# Substitutions in a nanobody designed against a bacterial methylated-DNA--protein-cysteine methyltransferase

The nanobody covers a largely nonpolar surface of a bacterial methylated-DNA--protein-cysteine methyltransferase, formed by the N-terminal helix, the end of a second helix and neighboring loops. All structures and effects on binding described here are computed, not measured.

Target sequence: MNSDWLAICATVEAIPRGRVASYGQVAELAGLPGRARLVGRVLSHLPPGSEVPWQRVVNARGEISLPDDAGARQRRLLEREGVSFSASGKIDMRRFGVLA

Starting nanobody: EVQLLESGGGLVQAGDSLRLSCAASGRTFSIQVFGWFRQAPGKEREFVAAIFLKSDSTYYADSVKGRFTISRDNAKNTVYLQMNSLKPEDTAIYYCAAVGVDRDSGGQLRKPKFYWGQGTQVTVSS

Predicted complex (target, then binder):
């Protein structure tokens, strides 16, 4: 855990309720361009009960990349925030993305 | 800008306690996280503890869990590191850090800005 971890978590915490960002967008915003895999690793190692809003981070196609129960939980959290999914399970990143 | 001022470092014996303070001043509105880092001679700077101001969630390096406690006062511009059961391995320069995240006029997130203190020496002798 280092300053990159803090930058990523602070960036994710700043994503507004009802908005999403891709792993690559979070990496770029955190000053770590090209480090999308690091973003995923940081978010997957959050301690239990963390209030960092990891649910607001999706892949570049607007899809949840987490499998099974974790993916279903992420979707429920986002729907509770007002984010909608298409029939194919995609979020319209032009509507819900944190960057235009 | 934000300025960070650490205090409370010193020379102590193994098993002692010490409390570090970090006061933030300047344009502190965008600060979302305070942290403590440390650097021992010949080593890379390592994470010690962080507190997220919105949730009051705290995080610790494994090497200090159960011994160190990060906290802040109600003013929200001062953060503390209570260090108990100190060991010689805790000898380092301790740096306060703050991370700010702002928005531009269009509401888009800006890159996080890190602010660092000058550091305070903690020396633990056996």
């Amino acid at each position: 855990m280092n300053s990159d971890w803090l930058a990523i978590c602070a960036t994710v915490e700043a994503i507004p309720r009802g908005r999403v960002a891709s792993y690559g967008q979070v990496a770029e915003l955190a000053g770590l361009p090209g480090r999308a895999r690091l973003v995923g690793r940081v978010l997957s190692h959050l301690p239990p009960g963390s209030e960092v809003p990891w649910q607001r981070v999706v892949n570049a196609r607007g899809e949840i990349s987490l499998p099974d129960d974790a993916g279903a939980r992420q979707r429920r959290l986002l729907e509770r925030e007002g984010v909608s999914f298409s029939a194919s399970g995609k979020i319209d990143m032009r509507r819900f993305g944190v960057l235009a | 800008e934000v300025q960070l001022l650490e205090s409370g470092g010193g020379l102590v014996q193994a098993g002692d306690s010490l409390r570090l303070s970090c006061a933030a001043s300047g344009r502190t509105f965008s600060i979302q996280v305070f942290g403590w880092f440390r650097q021992a001679p010949g080593k890379e700077r390592e994470f010690v503890a962080a507190i997220f101001l919105k949730s009051d969630s705290t995080y610790y390096a494994d090497s200090v869990k159960g011994r160190f406690t990060i906290s802040r006062d109600n003013a929200k511009n001062t953060v503390y590191l209570q260090m108990n059961s100190l060991k010689p391995e805790d000898t380092a320069i301790y740096y306060c850090a703050a991370v700010g995240v702002d928005r531009d006029s269009g509401g888009q997130l800006r890159k996080p800005k890190f602010y660092w203190g000058q550091g305070t020496q903690v020396t633990v002798s056996s």

Residues are numbered sequentially along each chain, not by an antibody scheme. Each candidate carries nanobody substitutions made in the current lead, initially the starting design, and is compared with that lead.

## F52->W

F52 in CDR2 lies against target W5, L6, C9 and E13. Tryptophan here is computed to be neutral and is not retained. It trades target L6 for A10, suggesting that the larger ring shifts the packing without improving it.

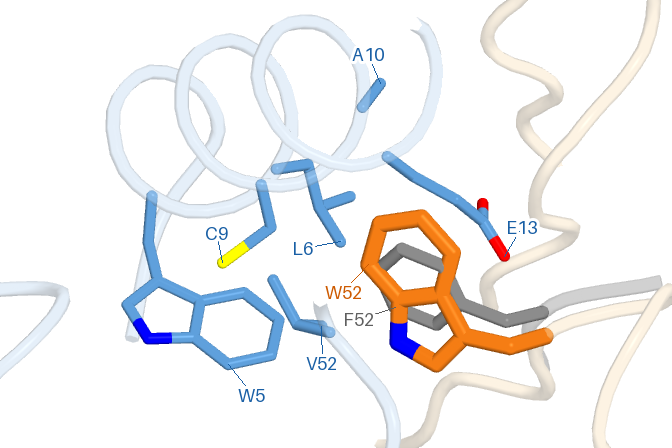
F52->W near target W5, L6, C9, A10 and E13, with the old side chain gray, the new one orange and target residues blue. Here and below, any dashes link polar atoms that lie close in one sampled model; the text counts only contacts that most of the models share.

## P112->A

P112 in CDR3 rests on target A30. The change to alanine is computed to be strongly favorable, and this candidate becomes the current lead. A112 forms a backbone-to-backbone hydrogen bond with target L29, plausibly using the amide hydrogen that proline lacks. Elsewhere, binder Q32 reaches target A10 and A14, and binder V99 reaches A7, while binder V101 and L109 lose target A10 and V98, respectively.

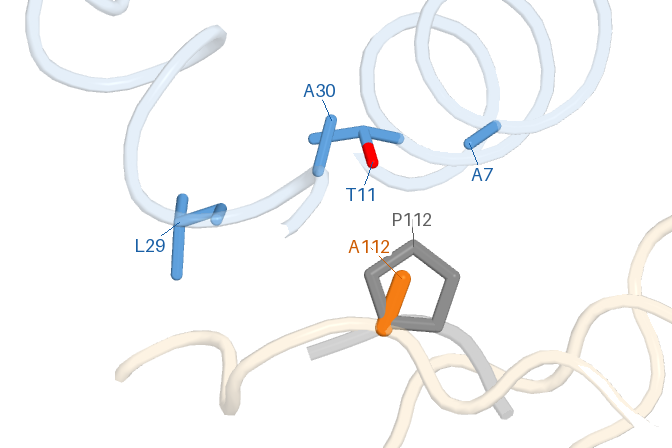
P112->A beside target L29 and A30.

## Q32->K

Q32 in CDR1 contacts target A10 and A14. Lysine makes no appreciable computed difference, so glutamine stays. K32 only grazes target E13, but binder V33 and V101 regain target A10 and binder L109 regains V98, which may compensate.

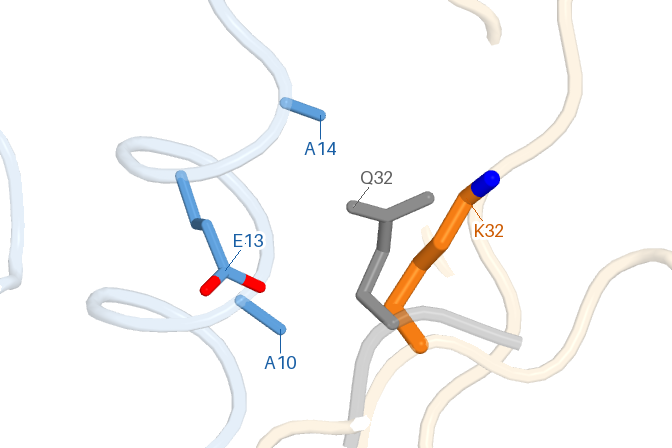
Q32->K with target A10, E13 and A14.

## V101->W

V101 in CDR3 touches target A14. The tryptophan candidate is computed to be strongly unfavorable and is dropped. Although W101 spans target A10, T11 and A14, binder Q32 loses A10 and A14, and binder V99 loses A7. The bulky ring probably displaces its neighbors from the helix.

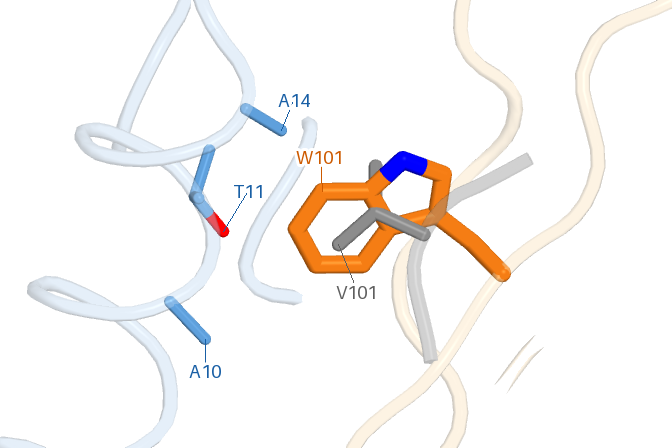
V101->W against target A10, T11 and A14.

## F52->Y/A112->S

Binder F52 meets target W5, L6, C9 and E13, while binder A112 bonds to the backbone of target L29. Together, the substitutions are computed to be markedly unfavorable, and neither is kept. Y52 loses W5 and L6, whereas S112 keeps the backbone bond and adds another hydrogen bond to L29. Binder K111 also loses target L29. Hydroxyl groups may be costly in these nonpolar surroundings, but the two effects cannot be separated.

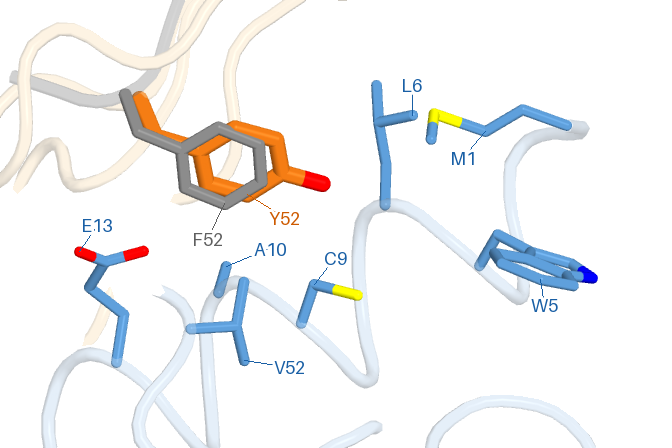
F52->Y near target W5, L6, C9 and E13.

## A112->Y

Binder A112 holds target L29 through a main-chain hydrogen bond. Tyrosine is computed to be highly unfavorable, leaving the current lead unchanged. The model gives no reliable placement for Y112, so contacts cannot explain the result; lack of room for the ring is one possibility.

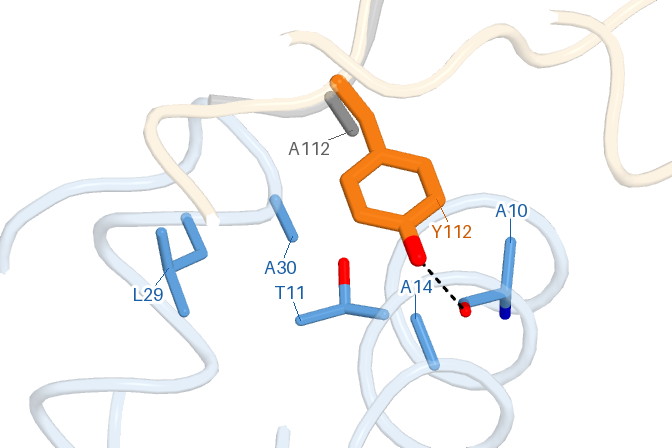
A112->Y near target T11, L29 and A30.

## Q108->Y

Q108 in CDR3 contacts target L99. Its replacement by tyrosine is computed to be favorable and is carried forward. Y108 extends across target V98, L99 and A100, and binder L109 gains a backbone-to-backbone hydrogen bond with V98. The ring likely suits this nonpolar C-terminal stretch better than an amide does. Farther away, binder K54 gains a hydrogen bond to the target E13 backbone, while binder F52 loses target L6.

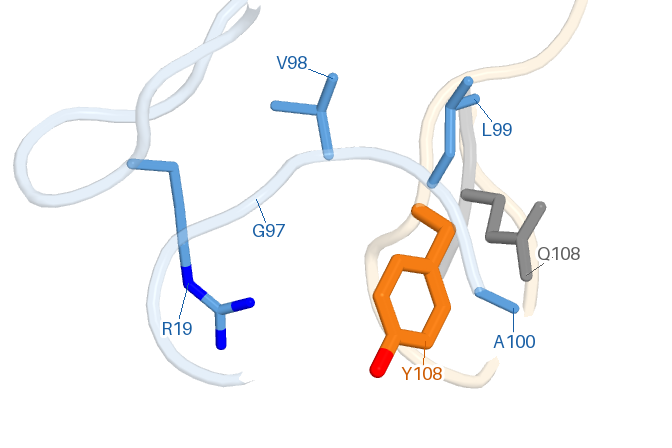
Q108->Y alongside target V98, L99 and A100.

## L109->V

L109 in CDR3 sits among target A14, I15, L29 and V98 and bonds to the V98 backbone. Shortening it to valine is computed to be strongly unfavorable, and leucine remains. V109 loses both I15 and the backbone bond, suggesting that the shorter, beta-branched side chain cannot fill this hydrophobic site.

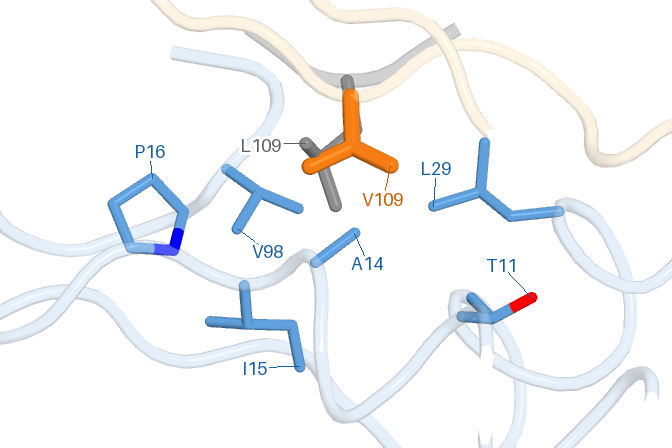
L109->V among target A14, I15, L29 and V98.

## K111->P

K111 in CDR3 leans on target L29. With proline, the candidate is computed to be on a par with the current lead and is not adopted. P111 hardly reaches L29, so the lysine contact probably contributes little.

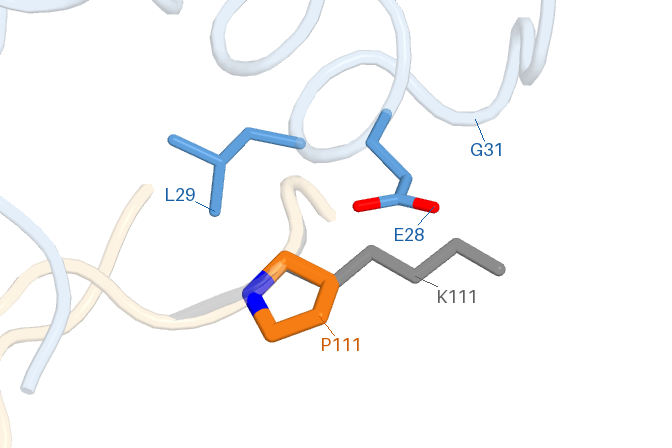
K111->P beside target E28, L29 and G31.

## L109->Y

Binder L109 bridges target A14, I15, L29 and V98. Tyrosine at this position is computed to be very unfavorable and is discarded. Y109 hydrogen-bonds to the target A14 backbone and touches P16, but gives up I15 and the backbone bond to V98; binder Y108 also loses V98. Valine forfeits the same I15 contact and backbone bond, so the site appears to select for leucine's shape.

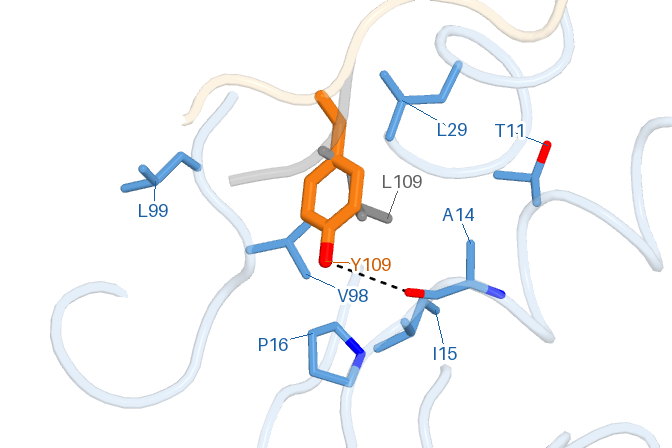
L109->Y among target A14, I15, P16, L29 and V98.

## V99->F/K111->Y

In CDR3, V99 covers target L6, A7 and A10, and K111 touches target L29. This pair is computed to be strongly unfavorable and is set aside. F99 loses L6, Y111 only brushes L29, and nearby contacts rearrange, with binder Q32 leaving target A10 and A14. Crowding of the helix by F99 is a plausible cause, although neither substitution is tested alone.

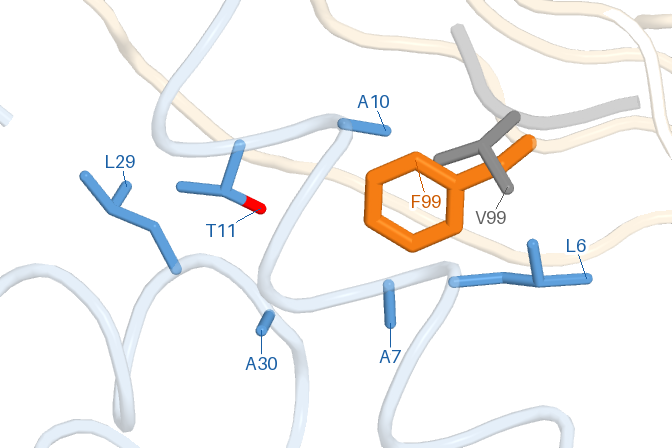
V99->F against target L6, A7 and A10.

## K54->A

K54 in CDR2 lies along target E13 and hydrogen-bonds to its backbone. Truncation to alanine is computed to have little effect, and the current lead stands. A54 still touches E13 without the bond, while binder S55 gains its own hydrogen bond to E13, perhaps offsetting the loss.

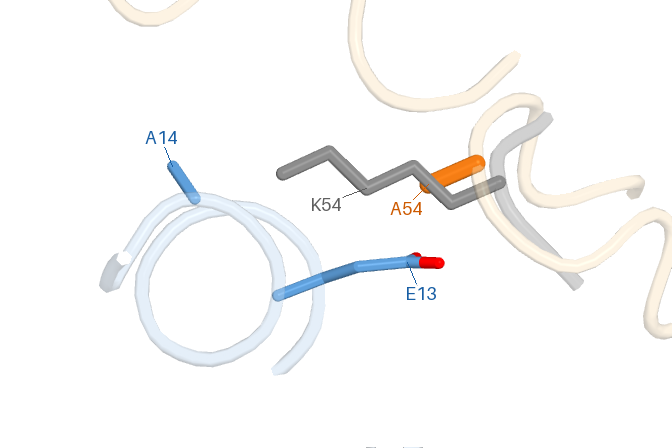
K54->A next to target E13 and A14.

## Q32->Y/L109->V

Binder Q32 contacts target A10 and A14, and binder L109 contacts target A14, I15, L29 and V98. The combination is computed to be highly unfavorable and goes no further. Y32 shifts to E13 and A14, while V109 keeps only A14 and L29 and loses the backbone bond. Because L109->V alone carries a large predicted penalty, it could account for the result, leaving the effect of Y32 uncertain.

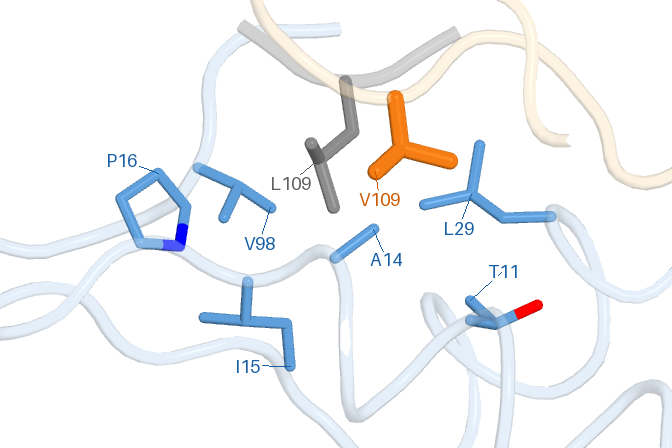
L109->V with target A14, I15, L29 and V98.

## S55->H/S57->E

In CDR2, S55 touches target E51, which S57 only just reaches. The double substitution is computed to be favorable, and both changes enter the current lead. H55 contacts target E13 and E51 and hydrogen-bonds to E13. E57 hydrogen-bonds to target S50 and the E51 backbone, and binder F52 gains target V52. The longer polar side chains seem to link the helix and the adjacent loop well enough to outweigh the like charges of binder E57 and target E51. Neither substitution can be credited alone.

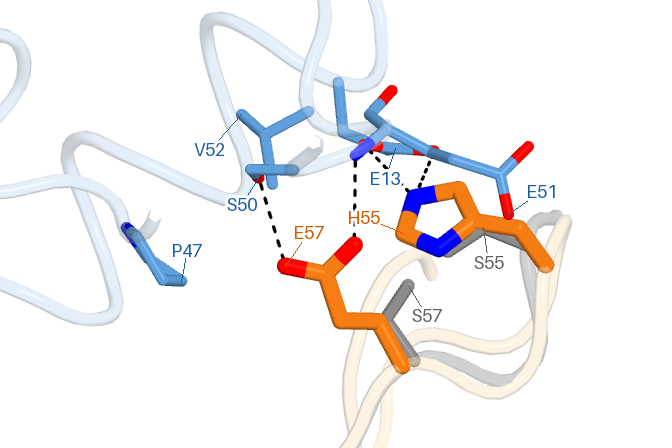
S55->H/S57->E facing target E13, S50 and E51.

## G106->D

G106 in CDR3 has no persistent contact with the target. Aspartate is computed to be neither favorable nor unfavorable, so glycine is kept. D106 likewise finds no stable partner, which probably explains the indifference.

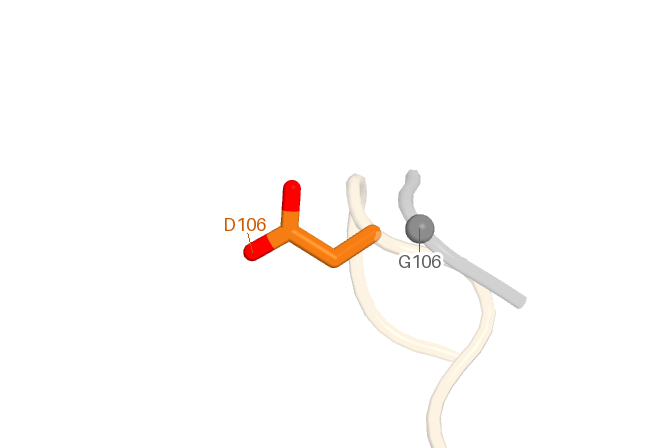
G106->D, with no target residue near enough to be shown.

## Y59->F

Y59 in CDR2 contacts target M1, W5 and P47 and hydrogen-bonds to S50. Removing its hydroxyl is computed to be roughly neutral, and tyrosine stays. F59 loses the bond but keeps the other contacts and adds target L46, suggesting that the ring matters more than the hydroxyl.

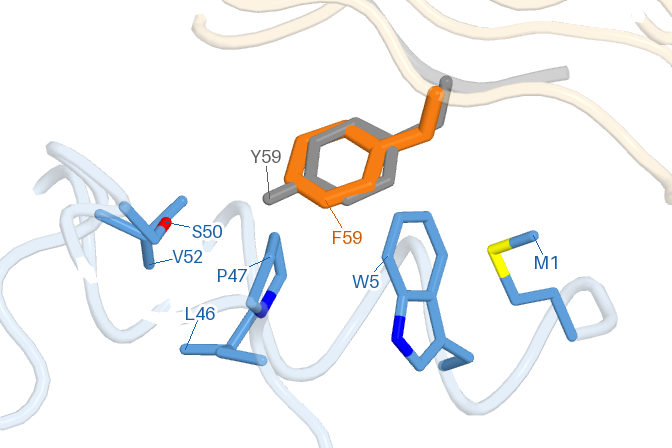
Y59->F near target M1, W5, L46, P47 and S50.

## K111->P in the H55/E57 background

Binder K111 still rests against target L29 in the current lead. Proline is again computed to leave binding essentially unchanged and is not retained. P111 makes only marginal contact with L29, consistent with a minor role for this side chain in either background.

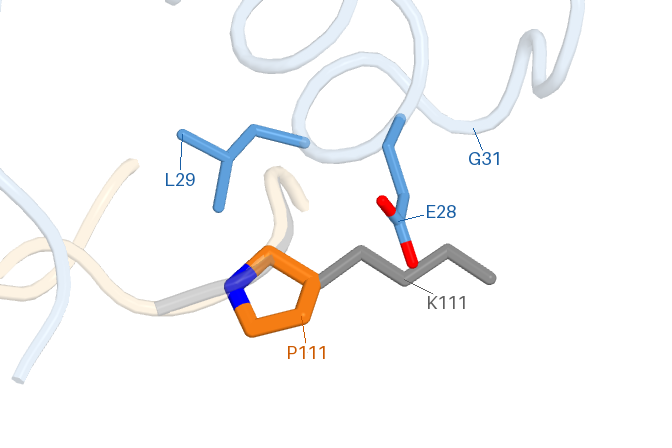
K111->P near target E28, L29 and G31.

## The resulting design and the target's preferences

The best design carries S55->H/S57->E/Q108->Y/P112->A. It is computed to be far more favorable than the starting nanobody, and its interface is predicted with confidence.

Final nanobody: EVQLLESGGGLVQAGDSLRLSCAASGRTFSIQVFGWFRQAPGKEREFVAAIFLKHDETYYADSVKGRFTISRDNAKNTVYLQMNSLKPEDTAIYYCAAVGVDRDSGGYLRKAKFYWGQGTQVTVSS

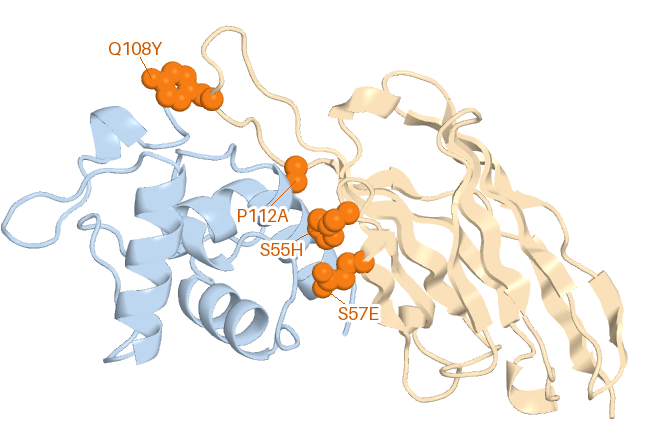
The whole final complex, with the target pale blue, the binder pale orange and the side chains that differ from the start as orange spheres.

The predictions favor a closely fitted, mostly nonpolar face against the target's alanine-rich first helix, supplied by binder V33, F37, F52, V99, V101 and F114. In CDR3, they favor leucine at 109 for the site around target I15, an aromatic ring at 108 against the target's C terminus, and a small residue with a free backbone amide, alanine, at 112. These choices accompany main-chain hydrogen bonds to target V98 and L29. In CDR2, they favor the hydrogen-bonding pair H55 and E57 facing target E13, S50 and E51, and accept either tyrosine or phenylalanine at 59.

Binder positions 32, 54, 106 and 111 tolerate the single substitutions tried, without predicted gain. The changes to avoid are large rings at 101 and 112, possibly also at 99, and replacement of L109 by the shorter valine or the larger tyrosine. In these models, a new contact or hydrogen bond is of little value when it disturbs the central hydrophobic fit.